# Variants of a nanobody against barstar

The target was barstar (barnase inhibitor) from *Streptomyces*.

Target sequence: MTEPAPHRLDLTGVRDRDALLRRCAEDLGFPDYFGHNWDALDDCLRDLMWWGEPPAVGWVIAVRGWDELCRELPESARVLGEILADAATHWRNQGVPLTVTLDDDEPRPHH

Starting nanobody, numbered sequentially along the chain: DVQLVESGGGLVQPGGSLRLSCAASGFTISGLAMGWFRQAPGKEREFIGAILVSIDRTYYEVSEKGRFTISRDNSKNTLYLQMNSLRPEDTAVYYCAATRTLDPGGEFQYWGQGTLVTVSS

The two are predicted to dock like this:
Amino acid sequence: MTEPAPHRLDLTGVRDRDALLRRCAEDLGFPDYFGHNWDALDDCLRDLMWWGEPPAVGWVIAVRGWDELCRELPESARVLGEILADAATHWRNQGVPLTVTLDDDEPRPHH
Amino acid sequence: DVQLVESGGGLVQPGGSLRLSCAASGFTISGLAMGWFRQAPGKEREFIGAILVSIDRTYYEVSEKGRFTISRDNSKNTLYLQMNSLRPEDTAVYYCAATRTLDPGGEFQYWGQGTLVTVSS
């Protein structure tokens, strides 16, 4: 059985809270009823029914642009990080691994 | 090269205190989850606690909360474990570990060599 592709969350270039929430909804496929606020984000990440059956190895959210987000929007990065960590704990307590990886690219080539 | 080097282990009497250090090199700890584990002779490695450094949030195994404290010094790229009220059952090799994740229960990718703590009267 082929390992499923990770759910990619690309946060590069995000400069405000509303853009952050839109990127989460777009990249993670949130339903049309998503309310575009922190509580709605928390609820969606604890539900994930639209992702179907969890794979045997669990789900992966691969985050790009985390370091940039922490620099540009530190308060929003803190809230998002707490929500993601809490979601991982929530799913683990139900026997479903949810792994959130930080796949940041290097900011520029080495010189 | 990512490297983690623990230090500060040694012999201590029951009821005593000890502070372990984990010096990190080859990466900046601010972008990582870091944790402490231990392994007593003949037993499986067990989780003590972790910190999600980028959001400054710590997690502890419930049975160890209150005796052990995780802290860090980003300017020294170093993680600490303060252990108080030590018991003979705390005798183990203590390991520092790190990973690029935002979940406290994720698998850790980088491991130190360990430092031995012996609690004996």

All structures and effects on binding described here were predicted by computation, and none was measured in an experiment.

## CDR3 near target R92, and CDR1

The first design, D103N in the nanobody's CDR3, was predicted to be neutral. The aspartate had rested against target A88 and formed a salt bridge with R92, both helical residues. The asparagine instead hydrogen-bonded to the backbone of target L98 and V100 on a strand, its amide offering a donor that aspartate lacks. The trade was apparently even, and the starting sequence remained the baseline.

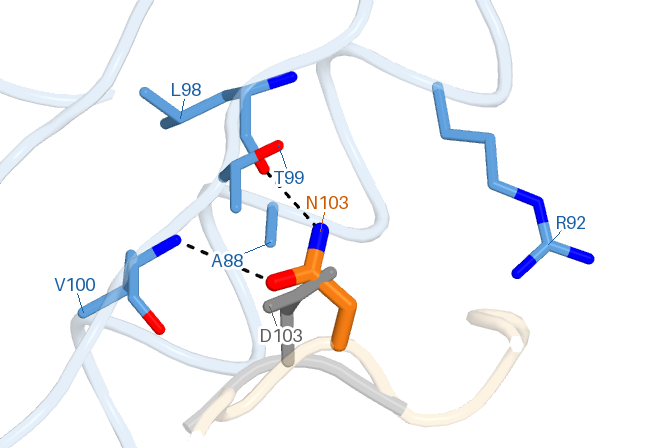
D103N, with the old side chain in gray, the new one in orange and target A88, R92, L98, T99 and V100 in blue. These views use one predicted model apiece and draw its polar contacts as dashes; the text follows the consensus of the predictions, so the two can differ.

G105N, further along CDR3, also scored level with the baseline. Where the glycine had only grazed target R92, the asparagine packed against it, and binder R100 gained a salt bridge with target D67. The added contacts brought no evident advantage, and the mutation was not kept.

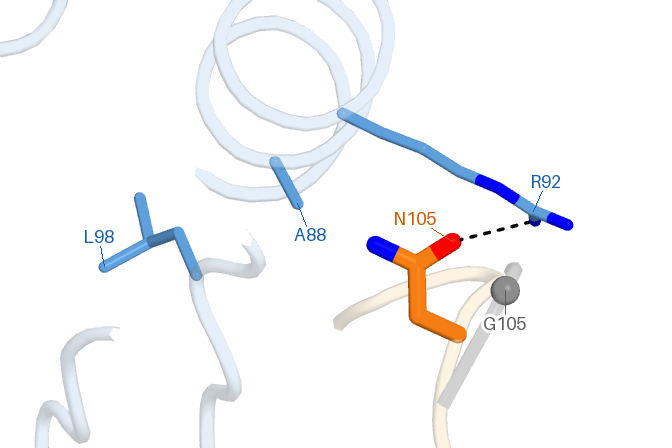
G105N beside target A88, R92 and L98.

Pairing G31L in CDR1 with G105E in CDR3 was expected to reduce affinity. Binder G31 had lain just within reach of target D67 and L102, as G105 had of target R92. The variant could not be placed reliably on the target, so there were no new contacts to interpret and neither mutation could be singled out. Both were dropped.

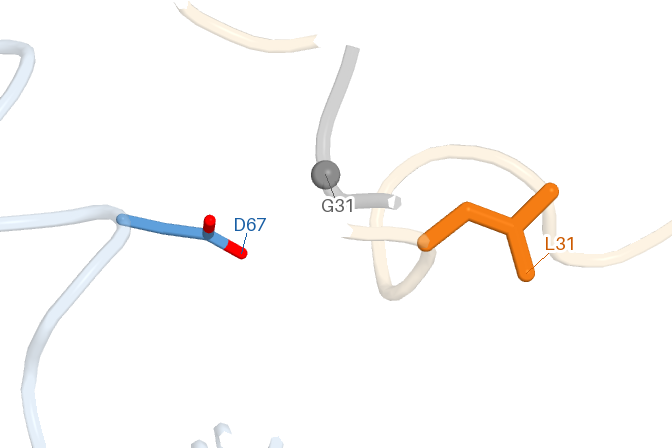
G31L near target D67, with the variant laid onto the baseline's pose.

L32Y, in CDR1, scored far above the baseline. Neither the leucine nor the tyrosine kept a steady contact with the target, but CDR3 changed: binder R100 formed a salt bridge with target D67, and binder T101 hydrogen-bonded to the backbone of target V100. The effect therefore looked indirect, with the larger aromatic ring perhaps supporting CDR3 in a shape suited to the target. The salt bridge alone was an unlikely explanation, since it had also appeared with G105N. L32Y was carried forward in the new baseline.

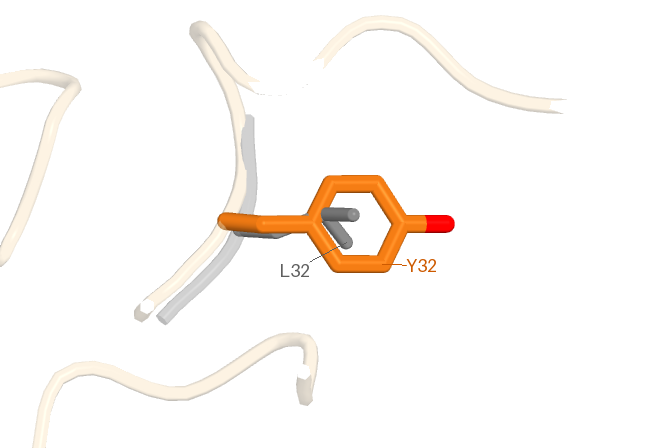
L32Y, with no target residue close enough to be drawn.

## CDR3 at the rim of the interface

On that background, G106Q in CDR3 was predicted to be strongly deleterious. The glycine had brushed target R92, while the glutamine made only glancing contact with target T99, V100 and T101. Such light contacts did not explain so large a loss. Glycine allows backbone angles that other residues adopt poorly, and the loop may have needed that freedom.

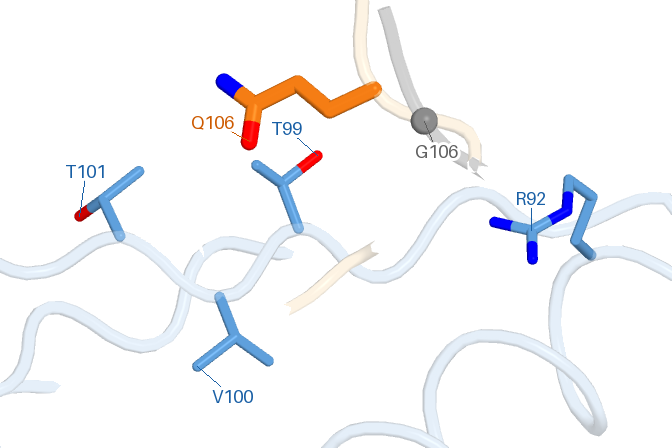
G106Q with target R92, T99, V100 and T101.

Arginine at the same position, G106R, scored below the baseline, though less severely. The faint contact with target R92 disappeared, and the arginine found no lasting partner. With both a neutral and a positive side chain faring poorly, the loss of glycine seemed a likelier cause than charge. The baseline kept G106.

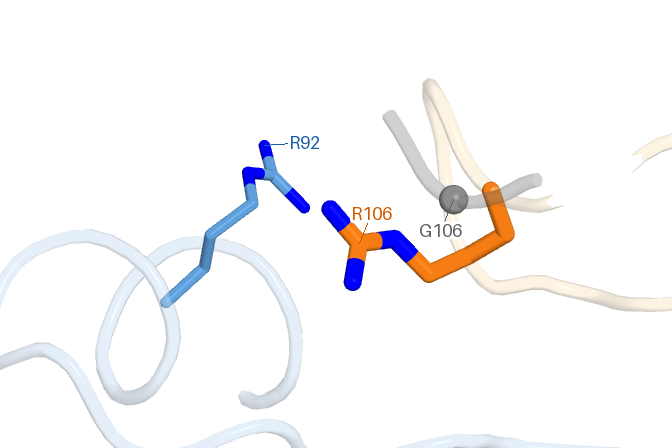
G106R with target R92.

## The surface around target W66 and the neighboring strand

The CDR2 mutation S54I was expected to reduce affinity sharply. The serine had both packed against target W66 and hydrogen-bonded to it. Isoleucine still lay against W66 and also reached target C70, but it had no hydroxyl to make the bond. This suggested that a small polar group served better here than extra hydrophobic surface, even beside a tryptophan, and serine was retained.

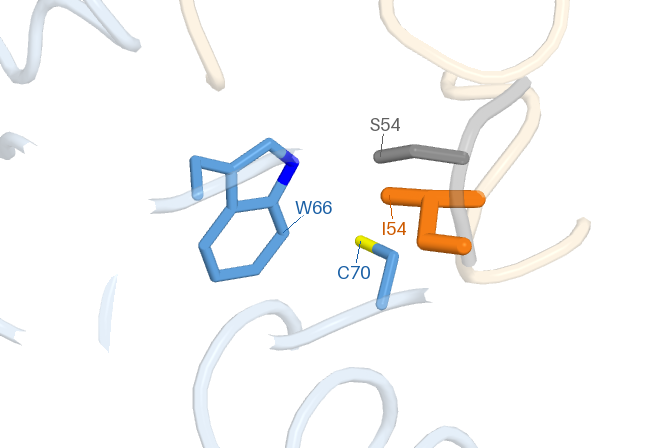
S54I beside target W66 and C70.

T101W, in CDR3, scored far below the baseline. The threonine's hydrogen bond to the backbone of target V100 gave way to tryptophan packing against target T99 and T101. Over in CDR2, binder I55 also lost contact with target E82. A change that far away suggested that fitting the bulky ring against the strand disturbed the seating of the nanobody. The mutation was discarded.

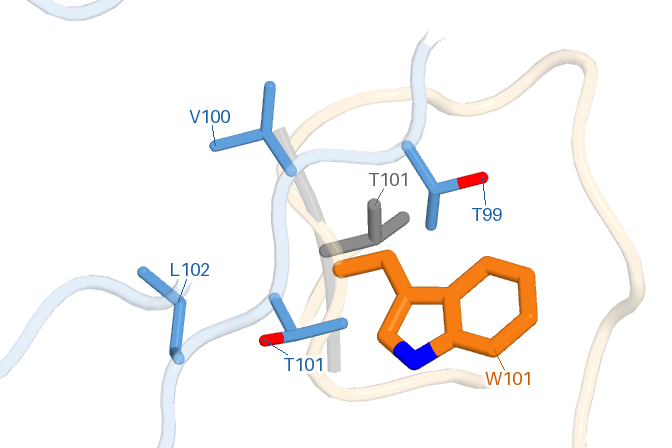
Binder T101W with target T99, V100, T101 and L102.

Together, I55N in CDR2 and G106D in CDR3 were predicted to be highly deleterious. Binder I55 had nestled among target W66, R78, G81 and E82, whereas G106 had merely skimmed target R92. No dependable pose emerged for the variant. Making a well-packed hydrophobic residue polar could have been costly, but replacing G106 had already been harmful by itself, so the loss could not be apportioned. Neither mutation was kept.

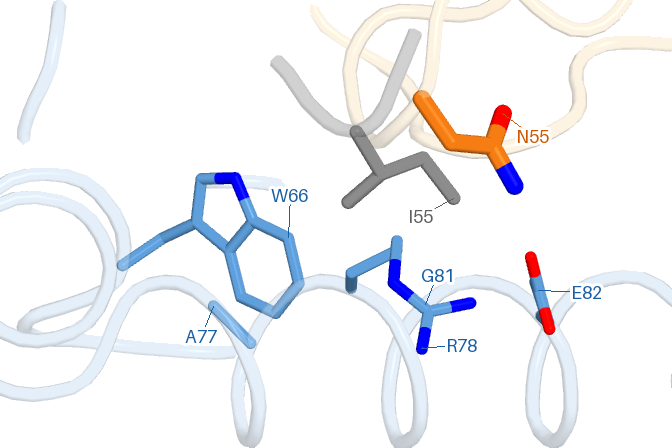
I55N with target W66, A77, R78, G81 and E82.

## Around the charged residues of the target's helices

G31K, in CDR1, was expected to enhance affinity. The glycine had scarcely reached target D67 and L102, whereas the lysine packed against D67. A long, positive side chain plausibly suited this acidic spot, although the modelled contact was not a salt bridge. Binder T101 lost its hydrogen bond to the backbone of target V100, so that bond was evidently dispensable here. The baseline now carried G31K and L32Y.

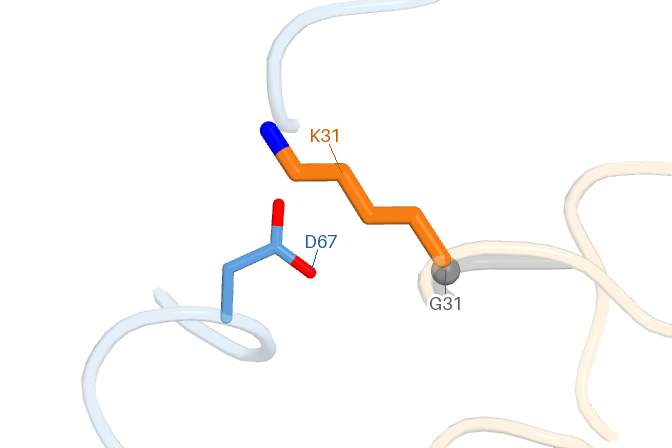
G31K beside target D67.

Made again on this baseline, D103N in CDR3 was predicted to leave affinity essentially unchanged. As before, the residue gave up packing with target A88 and the salt bridge with R92 for hydrogen bonds to the backbone of target L98 and V100. This time it also leaned on target T99. Helix and strand again appeared to be equally useful partners, and the baseline kept its aspartate.

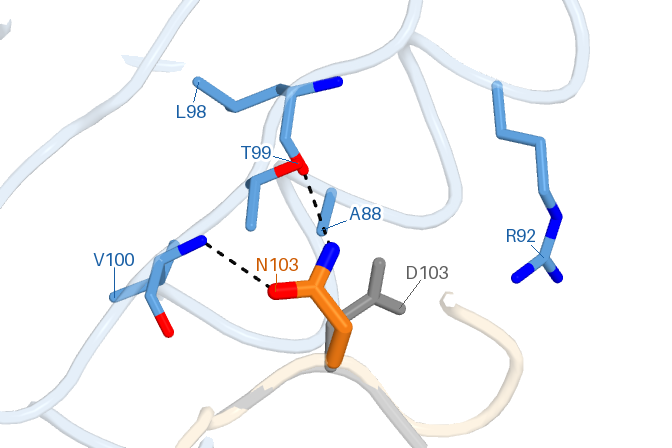
D103N among target A88, R92, L98, T99 and V100.

The design with Y59R in CDR2 scored far below the baseline. The tyrosine had made light contact with target E82, A85 and D86. Although that acidic neighborhood might seem to invite arginine, the new positive charge ended up close to target R92, where repulsion was a likely cost. Binder P104 also lost its packing with target A85. Binder R57 picked up a hydrogen bond to the backbone of target E82 and a salt bridge with D86, but these did not compensate, and Y59 stayed.

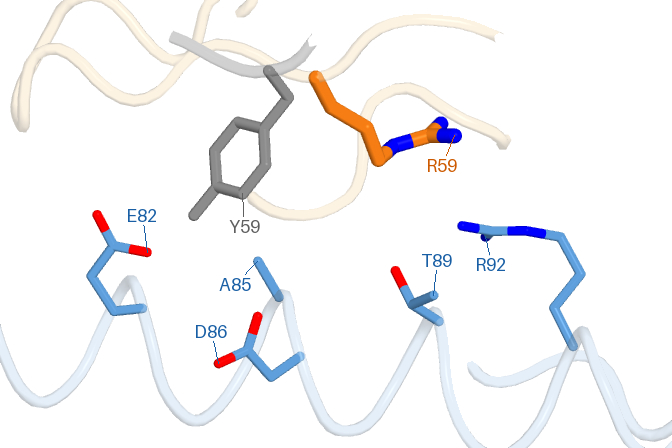
Y59R with target E82, A85, D86, T89 and R92.

## CDR3 along the target strand

Combining D103N with F108Y, both in CDR3, was predicted to be beneficial. N103 once more left target A88 and R92 to bond with the backbone of L98 and V100 and pack against T99. Binder residue 108 had no consistent contact with the target as either phenylalanine or tyrosine, while binder T101 gained packing against target T101.

Because D103N alone had been neutral on this same baseline, the gain appeared to require F108Y, either by itself or in concert with the asparagine. The added hydroxyl may have adjusted the base of the loop, though the contacts did not show how. Both mutations entered the baseline.

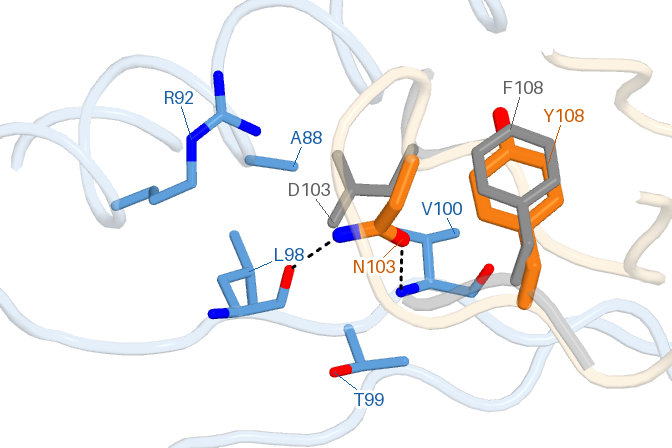
D103N and F108Y, with target A88, R92, L98, T99 and V100.

A large drop in affinity was expected from S54W in CDR2 with T101H in CDR3. The tryptophan lay against target W66 without the serine's hydrogen bond, while the histidine packed against target T101 as the threonine had. Elsewhere, binder K31 came away from target D67, binder I55 left target W66, and binder R100 lost its backbone hydrogen bond with target L102. These scattered losses suggested that added bulk pried at a close fit, although the share of each mutation was unknown. Both were set aside.

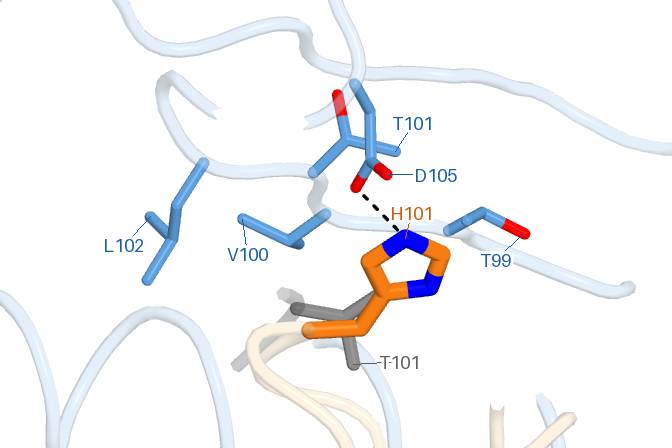
Binder T101H with target T99, V100, T101, L102 and D105.

L102P, in CDR3, scored far below the baseline. The leucine side chain had sat among target W66, L84, V100 and L102, while its backbone hydrogen-bonded to that of target V100. The proline variant gave no trustworthy pose, so the explanation rested on chemistry. Proline is shorter, lacks a backbone NH and restricts the chain's angles, which could have spoiled both the hydrophobic fit and the pairing with the strand. The leucine was retained.

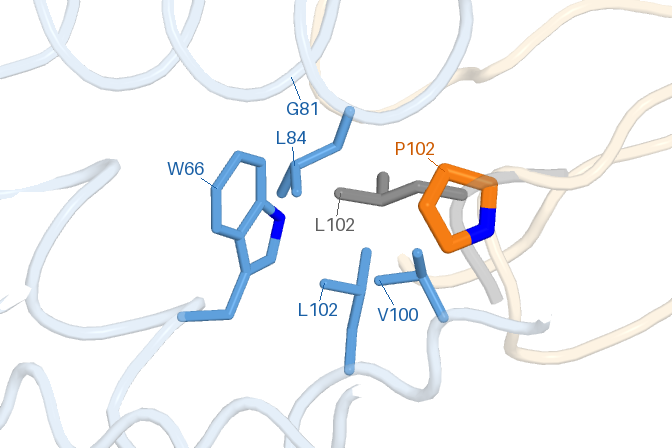
Binder L102P with target W66, G81, L84, V100 and L102.

## CDR1 and CDR2 at target W66 and D67

K31N in CDR1 with S54V in CDR2 was predicted to be strongly deleterious. The shorter, uncharged asparagine hardly reached target D67, against which the lysine had packed, and valine touched target W66 without the serine's hydrogen bond. Binder I55 lost its packing with target W66, as did binder Y59 with target A85, and binder R57 moved its salt bridge from target E82 to D86. The result fitted the preference for serine suggested by S54I, but losing the lysine could also have contributed. The baseline was unchanged.

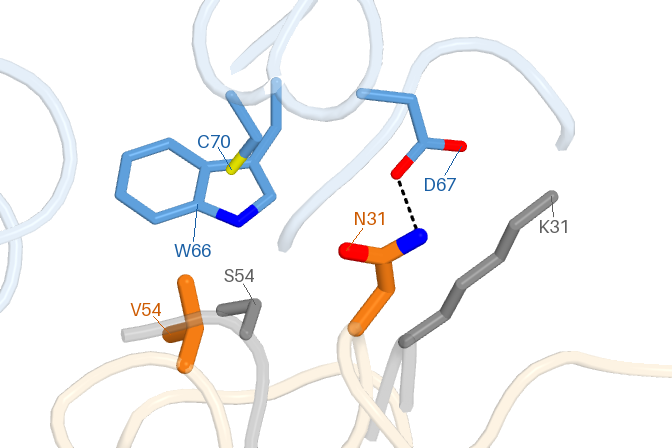
S54V and K31N with target W66, D67 and C70.

K31S in CDR1 with I55H in CDR2 was expected to reduce affinity greatly. The serine gave up the lysine's contact with target D67 and found no stable replacement. Of the isoleucine's target partners, W66, R78, G81 and E82, histidine kept only R78.

The nanobody also shifted on the target. Binder S54 lost its hydrogen bond to target W66, binder R57 left target E82 for a salt bridge with D86, and binder N103 came against target A88. A flat, polar ring may have fitted poorly where the branched aliphatic chain had been, but neither mutation was tested alone, and neither was kept.

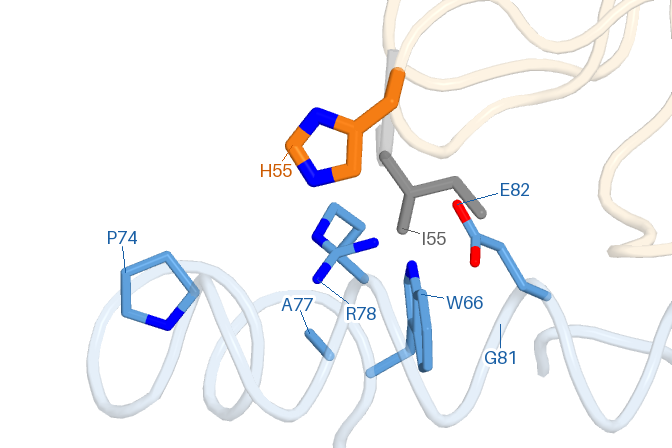
I55H with target W66, P74, A77, R78, G81 and E82.

## The interface as a whole

The best design in the series carried G31K, L32Y, D103N and F108Y. It scored far above the starting nanobody, and its interface was predicted with confidence.

Final sequence: DVQLVESGGGLVQPGGSLRLSCAASGFTISKYAMGWFRQAPGKEREFIGAILVSIDRTYYEVSEKGRFTISRDNSKNTLYLQMNSLRPEDTAVYYCAATRTLNPGGEYQYWGQGTLVTVSS

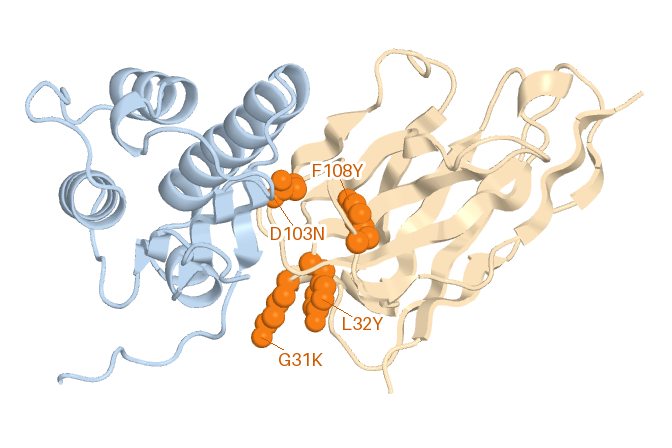
The final complex, with the target in pale blue, the nanobody in pale orange and the side chains that differ from the start as orange spheres.

The predictions favored a binder that gathered around target W66 and ran CDR3 along the neighboring strand. Binder L102 supplied an aliphatic side chain for the hydrophobic patch and paired with the backbone of target V100, while binder R100 paired with the backbone of target L102. In CDR2, the preferred residues were a small hydrogen-bonding serine at 54 and, on the less direct evidence of paired mutations, a hydrophobic isoleucine at 55.

Around this core, the favored design met acidic residues with long, positive side chains: binder K31 and R100 at target D67, and binder R57 at target E82. Binder Y59 and P104 covered target A85, and binder position 103 accepted either aspartate or asparagine. Away from direct contact, the predictions favored tyrosine at binder position 32 and, alongside N103, at 108.

The binder changes to avoid, according to the predictions, were larger hydrophobic residues at 54, bulky rings at 101, proline at 102, arginine at 59 near target R92, and replacement of the glycine at 106.